The starting design is an antibody Fv modelled against a DUF2594 family protein from Erwiniaceae, possibly one domain of it, and it sits on a mostly helical surface. Every structure here is a prediction, and the binding outcomes are computed from those structures, not measured.

Target sequence: MSSAITTAQDVESLSKEVTCMKMLLACMLKSMGQVDAGKAILRMERQLSSLEEGEDKTQFTALLQQIKAAYLA

Starting design: VH: EVKLQESGGGLVQPGGSLKLSCATSGFTFSSYSMYWVRQTPEKRLEWVAYIDNEGEDKYYPDTVKGRFTISRDNAKNTLYLQMSRLKSEDTAMYYCARSERIFQYDYWGQGTTVTVSS VL: DIVLTQSPSSLSASLGDTITITCHASQNIYKLLSWYQQKPGNIPKLLIYKASSLQTGVPSRFSGSGSGTGFTLTISSLQPEDIATYYCQQILQLPTTFGGGTKLEIK

Predicted complex (target, then binder):
């Protein structure tokens, strides 16, 4: 990544960057056609279902559900 | 006017096979994801299958995965459900459905009855 | 799987009444709940999506509310044509699931 994209180094700023990226993803999904947005969400849901049961799968699944809810709002 | 018409239901013995069809008209079929939903004799509704608008992605609940196959022919505006190794618990009215938002079934067909009994 | 529990399973009411039907989800589903009406001998019809948004052509005497795990469908000024079974559905995760239904009768 060259000069345009940087990453915050403290937890508080990084949390805000992550929240902003989640909001952008929801806006991008809303800008797609409904069918294409649904396909993207379901493909990710299938990928997550193939993960080993554990903390990562639980956390990533919760994140996807949050994005789904924001997109459908 | 959006129309969905199912056919191909009937009486079949356990272990048998059936192929259901759903003829569609009144919308651009190839632009929509399509679904099969069933209603049991106890009046419970269950999602059965999903296929995306291009026929690339197909999803099923565990109760039918490996036994049922959803497919579509966009040139004929027709949705299909191939059912194999049928069990008595597959007895139901089978509806095809269209959804503008995923899994929000805004148009339903009239249904075709599948009865699985010895 | 997300389990939806509807209450009551059946209900008798008089014309003109206001009635409520509840749907409880086994986990947080945000507002990703739909309501369907199935009149006797007919196919299901979508009434409400996103917990509270009315589908086109649905009378305004129908309303929905709730988020998280608790949801209600309210029918005010009950009409004879409202005799039906009502189902809730969650669309948060696969498999998408329905409640067991609430049968509404008019006395």
């Amino acid at each position: 990544m060259s000069s345009a994209i940087t990453t915050a180094q403290d937890v508080e700023s990084l949390s805000k960057e992550v929240t902003c990226m989640k909001m952008l993803l929801a806006c991008m999904l809303k800008s797609m056609g409904q069918v294409d947005a649904g396909k993207a969400i379901l493909r990710m849901e299938r990928q997550l279902s193939s993960l080993e049961e554990g903390e990562d799968k639980t956390q990533f699944t919760a994140l996807l559900q949050q994005i789904k809810a924001a997109y459908l709002a | 006017e959006v129309k969905l018409q199912e056919s191909g239901g009937g009486l079949v013995q356990p272990g048998g096979s059936l192929k259901l069809s759903c003829a569609t008209s009144g919308f651009t079929f190839s632009s929509y994801s399509m679904y099969w939903v069933r209603q049991t004799p106890e009046k419970r509704l269950e999602w059965v299958a999903y296929i995306d608008n291009e026929g690339e992605d197909k999803y099923y609940p565990d109760t039918v995965k490996g036994r049922f196959t959803i497919s579509r022919d966009n040139a004929k505006n027709t949705l299909y459900l191939q059912m194999s190794r049928l069990k008595s618990e597959d007895t139901a009215m089978y509806y095809c459905a269209r959804s503008e938002r995923i899994f929000q079934y805004d148009y339903w067909g009239q249904g075709t009855t599948v009865t699985v009994s010895s | 799987d997300i389990v939806l529990t509807q209450s009551p399973s059946s209900l008798s009411a008089s014309l003109g009444d206001t009635i409520t039907i509840t749907c409880h989800a086994s986990q947080n589903i945000y507002k990703l709940l739909s309501w369907y009406q199935q009149k006797p001998g007919n196919i299901p019809k979508l009434l409400i999506y996103k917990a509270s948004s009315l589908q086109t052509g649905v009378p305004s005497r129908f309303s929905g509310s709730g988020s998280g795990t608790g949801f209600t469908l309210t029918i005010s000024s009950l009409q004879p044509e409202d005799i039906a079974t009502y189902y809730c559905q969650q669309i948060l995760q696969l498999p998408t699931t329905f409640g067991g239904g609430t049968k509404l009768e008019i006395k």

Numbering runs sequentially along each chain, and residues without a VH or VL label are the target's. Acidic side chains in CDR-H2 pair with K39 and R43, while VH Y50, VH Y59, VH I102 and VH F103 gather around L42. The VL loops reach E45 and the stretch from Q65 to L72.

## Step 1: Both CDR3 loops

The mutations are E to L at VH position 100, Y to F at VH 105 and L to T at VL 94. The glutamate grazes Q34, the tyrosine has no lasting contact, and the leucine lies against L42 and E45, with a backbone hydrogen bond to E45.

The predicted effect on binding is favorable, and this becomes the baseline. VH L100 rests on Q34, VH F105 stays out of contact, and VL T94 hydrogen-bonds to E45, although bonds to K39 and Q65 disappear elsewhere. A small hydroxyl may suit the charged E45, but no mutation is isolated.

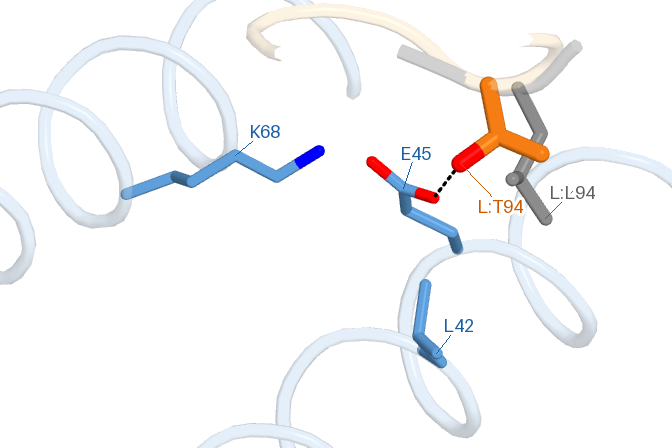
L to T at VL 94 near L42, E45 and K68, with the old side chain gray, the new one orange and target residues blue. The close-ups each come from a single predicted structure, whose polar contacts are dashed; the text goes by what most predictions agree on, which may be fewer bonds.

## Step 2: CDR-H2 and CDR-L2

N to E at VH 53, Y to G at VH 59 and K to M at VL 50 replace residues touching, respectively, V35, L42 with R46, and A73.

Predicted binding is greatly reduced, so the baseline stands. No reliable pose emerges from which to read contacts. Stripping the ring from L42 and R46 is a plausible cause.

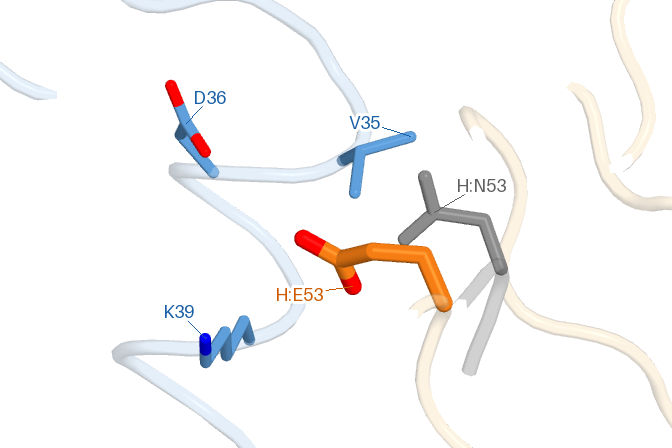
N to E at VH 53, with V35, D36 and K39.

## Step 3: Position 50 in each chain

Y to R at VH 50 changes a contact with L42, and K to Y at VL 50 changes one with A73.

Benchmarked against the baseline, the variant is about equal in predicted binding and is not kept. The arginine still lies on L42, perhaps through its aliphatic stem. The new tyrosine covers L72 and A73 and hydrogen-bonds to the A69 backbone, without net benefit.

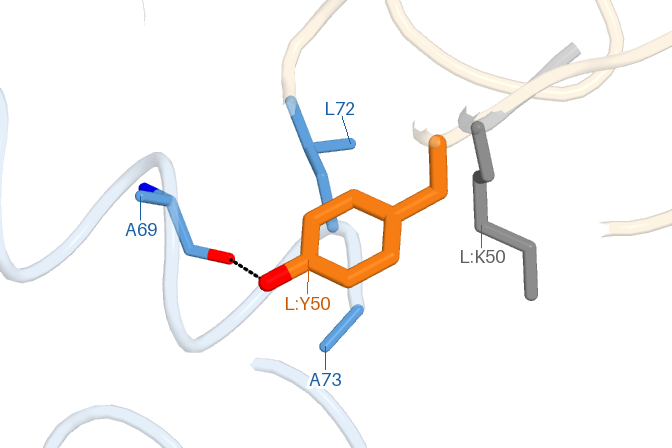
K to Y at VL 50, with A69, L72 and A73.

## Step 4: VH 58 and 99

K to Q at VH 58 replaces a lysine that brushes R46. S to G at VH 99 replaces a serine with no stable target contact.

I read the pair as a predicted gain, and it becomes the baseline. VH Q58 makes a backbone hydrogen bond to R46, and VH Y59 gains bonds to the backbone of L42 and R43. Removing a positive charge near R46 may let the loop settle, though the glycine, still out of contact, could contribute indirectly.

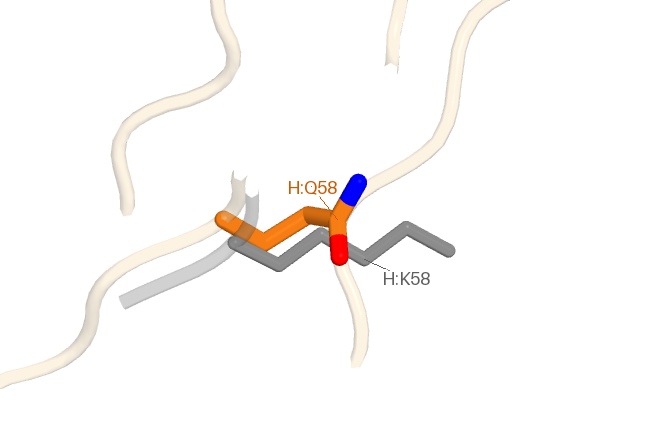
K to Q at VH 58, with no target residue near enough to draw.

## Step 5: VL 30 and 93

Y to S at VL 30 removes a ring resting on A69, and Q to K at VL 93 alters a faint contact with Q65 and K68.

The computed effect is roughly nil, and neither is retained. Both new residues only skim those same partners, and VL L92 loses its packing on Q65. These contacts seem peripheral.

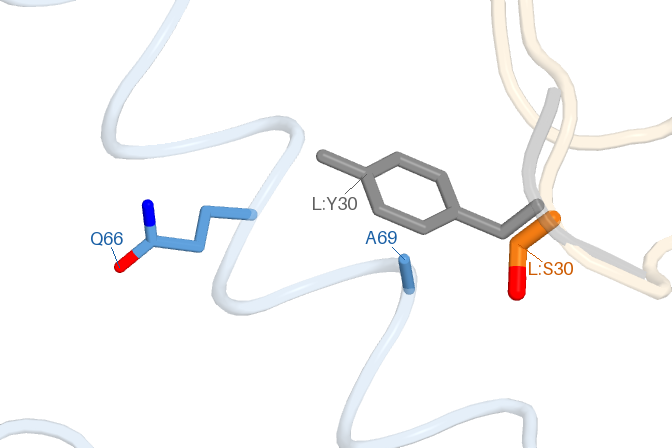
Y to S at VL 30, with Q66 and A69.

## Step 6: VH 52 and VL 92

D to R at VH 52 replaces a salt-bridge partner of K39. L to I at VL 92 changes a residue that touches Q65 and bonds to K68 through its backbone.

Modelled binding falls sharply, and the baseline stays. The complex has no dependable pose. Putting a positive charge against K39 is the likelier culprit, though the isoleucine is not tested alone.

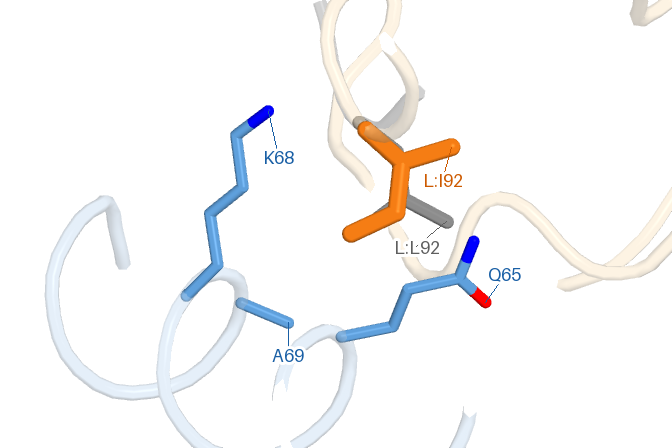
L to I at VL 92, with Q65, K68 and A69.

## Step 7: VH 53 and 100

N to Q at VH 53 and L to P at VH 100 change residues lying on V35 and Q34, respectively.

The variant is predicted to bind about as well as the baseline and is set aside. The glutamine keeps V35 and adds a hydrogen bond to D36, while the proline only grazes Q34 and V35. Close packing on Q34 may matter little, or the changes may cancel.

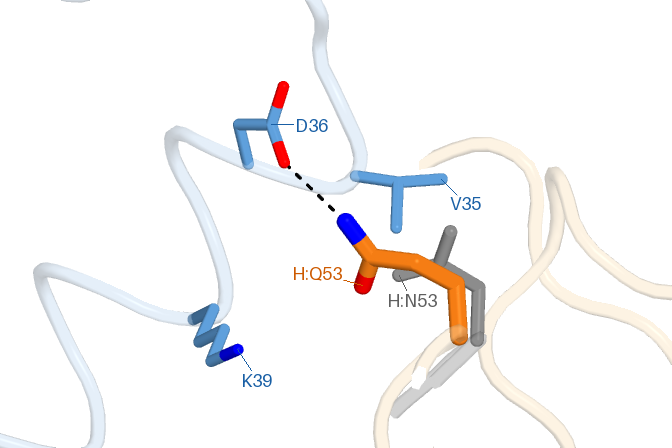
N to Q at VH 53, with V35, D36 and K39.

## Step 8: CDR-H2 and CDR-L1

The mutations are Y to L at VH 50, N to D at VH 53 and L to F at VL 32. The old residues touch, respectively, L42, V35, and A69 with L72.

To my eye this is a predicted loss, and it is dropped. Those contacts persist, and the aspartate pairs with K39, but it also sits near the like-charged D36. VH D52, VH E54 and VH E56 all lose their bridges to K39, suggesting that the extra acid disrupts the network.

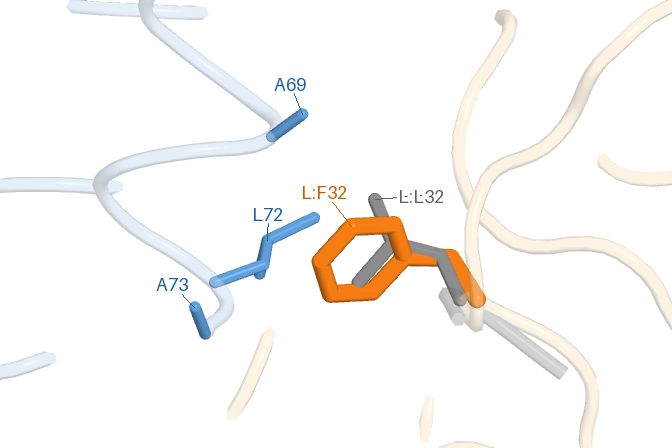
L to F at VL 32, with A69, L72 and A73.

## Step 9: VH 103, VL 30 and VL 92

F to Y at VH 103, Y to H at VL 30 and L to Y at VL 92 alter contacts with, respectively, L42, A69, and Q65 with K68.

The predicted effect is strongly unfavorable, so the baseline holds. Both new tyrosines keep the old contacts, but the histidine loses A69, and the hydrogen bonds gained in step 4 vanish. An added hydroxyl near L42 or extra bulk near Q65 might shift the whole Fv.

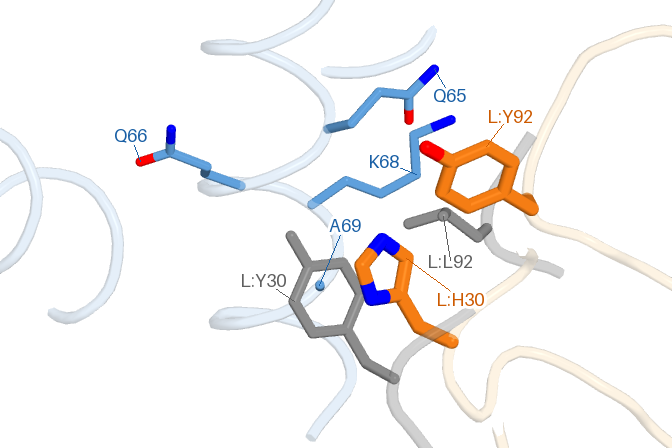
L to Y at VL 92 and Y to H at VL 30, with Q65, Q66, K68 and A69.

## Step 10: CDR-H1

Y to V at VH 32 and S to A at VH 33 replace residues that just reach V35.

Predicted binding is essentially unchanged, and neither carries forward. Both contacts remain faint, so this loop probably contributes little directly.

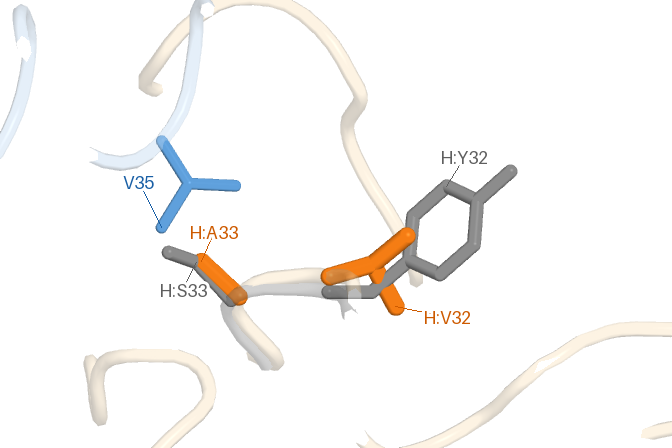
Y to V at VH 32 and S to A at VH 33, with V35.

## Step 11: VH 33 and 101

S to A at VH 33, beside V35, now accompanies R to Q at VH 101. The arginine lies on L72 and makes hydrogen bonds with Q34 and the L72 backbone.

In the predictions the variant comes out level with the baseline, which stays. The alanine still brushes V35, and the glutamine keeps the L72 packing without either bond, so those bonds look dispensable.

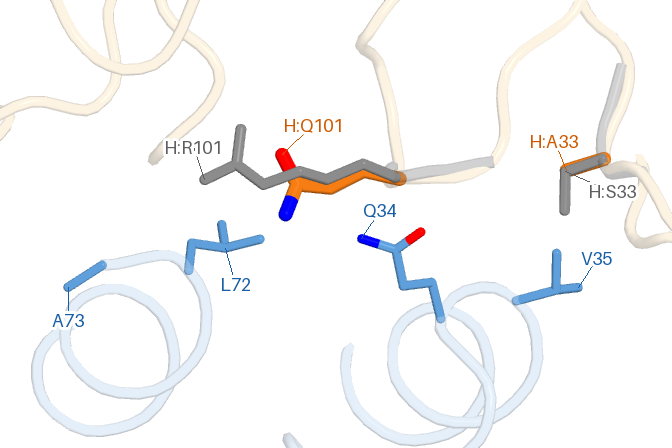
R to Q at VH 101 and S to A at VH 33, with Q34, V35, L72 and A73.

## Step 12: VH 100 and VL 92

L to K at VH 100 changes the contact with Q34, and L to V at VL 92 changes those with Q65 and K68.

I see no real change in expected binding, and the pair is not adopted. The lysine skims Q34 and V35, while the valine preserves the Q65 packing and the backbone bond to K68. Tolerance of this branched residue points further toward the arginine as the problem in step 6.

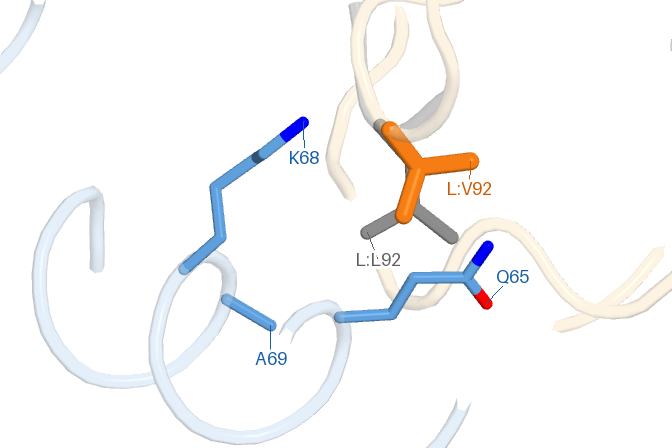
L to V at VL 92, with Q65, K68 and A69.

## Step 13: VH 32, VH 57 and VL 91

The mutations are Y to F at VH 32, D to Y at VH 57 and I to W at VL 91. The old residues respectively graze V35, form a salt bridge with R43 and rest on L72.

The computed effect is unfavorable, leaving the baseline in place. The phenylalanine and tryptophan keep the old contacts, and VH Y57 spreads across K39, L42, R43 and R46. However, its position's salt bridge is gone, VH E54 loses K39, and VH Y59 loses its hydrogen bonds. Broader contact may be a poor trade for these interactions.

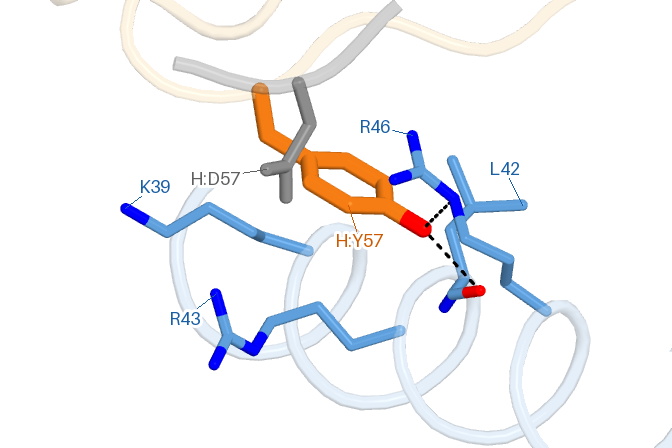
D to Y at VH 57, with K39, L42, R43 and R46.

## Step 14: VH 59 and 103

Y to Q at VH 59 and F to L at VH 103 replace rings lying on L42. The tyrosine also touches R46 and bonds to the backbone of L42 and R43.

Predicted binding drops steeply, and both are discarded. The glutamine keeps the packing and the L42 bond, but the leucine loses steady contact and the salt bridges rearrange. Poorer coverage of the hydrophobic L42 is a likely reason.

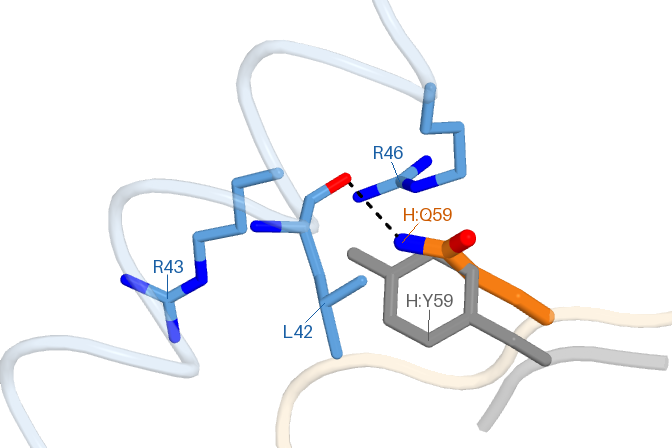
Y to Q at VH 59, with L42, R43 and R46.

## Step 15: CDR-L1

K to T at VL 31 replaces a lysine with no persistent contact, and L to A at VL 32 trims a side chain lying on A69 and L72.

Set against the baseline, the variant is predicted to bind better and replaces it. The threonine just reaches A73 and the alanine only brushes L72. These light contacts do not explain the gain, though reduced crowding or the loss of a positive charge might.

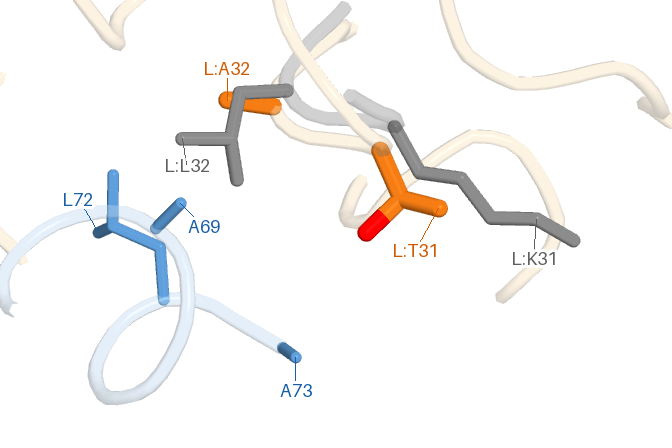
L to A at VL 32 and K to T at VL 31, with A69, L72 and A73.

## Step 16: VH 32, 52 and 53

The mutations are Y to W at VH 32, D to Y at VH 52 and N to L at VH 53. The aspartate pairs with K39, while the tyrosine grazes V35 and the asparagine rests on it.

I take this as a predicted loss, and the baseline remains. The tryptophan skims Q34, the leucine keeps V35, and VH Y52 lies on V35 and K39 and bonds to D36. The aspartate's salt bridge disappears, as do those from VH E54 to K39 and VH E56 to R43, which probably outweighs the added packing.

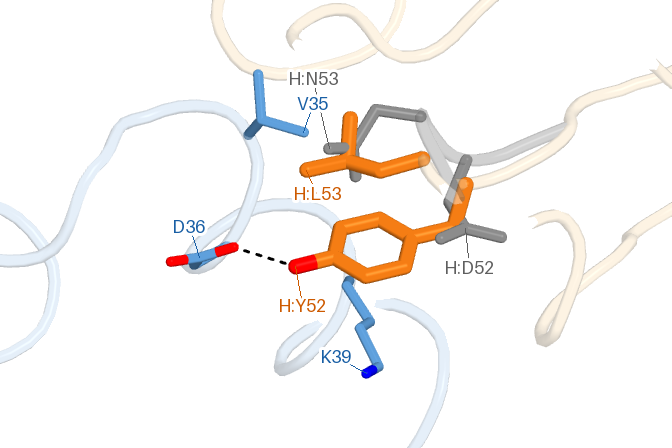
D to Y at VH 52 and N to L at VH 53, with V35, D36 and K39.

## The overall best design

The best design combines steps 1, 4 and 15. It is predicted to bind far better than the start, with moderate confidence in the modelled interface.

Final design: VH: EVKLQESGGGLVQPGGSLKLSCATSGFTFSSYSMYWVRQTPEKRLEWVAYIDNEGEDQYYPDTVKGRFTISRDNAKNTLYLQMSRLKSEDTAMYYCARGLRIFQFDYWGQGTTVTVSS VL: DIVLTQSPSSLSASLGDTITITCHASQNIYTALSWYQQKPGNIPKLLIYKASSLQTGVPSRFSGSGSGTGFTLTISSLQPEDIATYYCQQILQTPTTFGGGTKLEIK

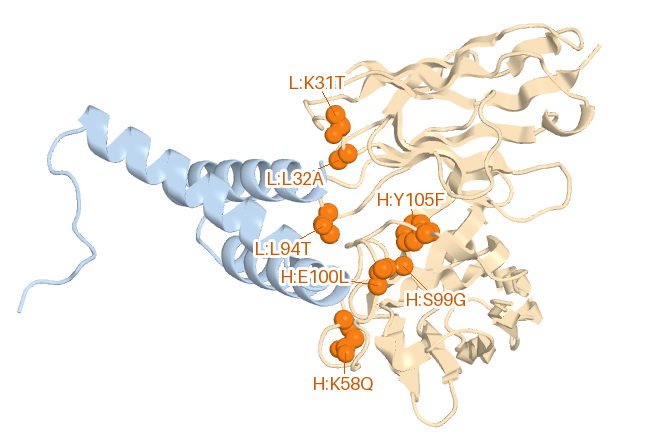
The whole final complex, with the target pale blue, the binder pale orange and side chains that differ from the start as orange spheres.

## What this target wants

Because every step combines mutations, preferences at single positions are inferences. The predictions favor hydrophobic cover over L42, with tyrosine at VH 59 and phenylalanine at VH 103 alongside VH I102. Every variant altering either ring fares far worse. For K39 and R43, they favor acids at VH 52, 54, 56 and 57, with neutral amides at VH 53 near D36 and VH 58 near R46.

On the VL side, they favor threonine at 94 facing E45 and K68, leucine or valine at 92, and small residues at 31 and 32 near the target's C-terminus. VH 32, 33, 100 and 101 appear more forgiving.

The predictions argue against a positive charge facing K39, an extra acid beside D36, and exchanging salt bridges for aromatic bulk. Additional contacts alone are a poor guide to predicted binding here.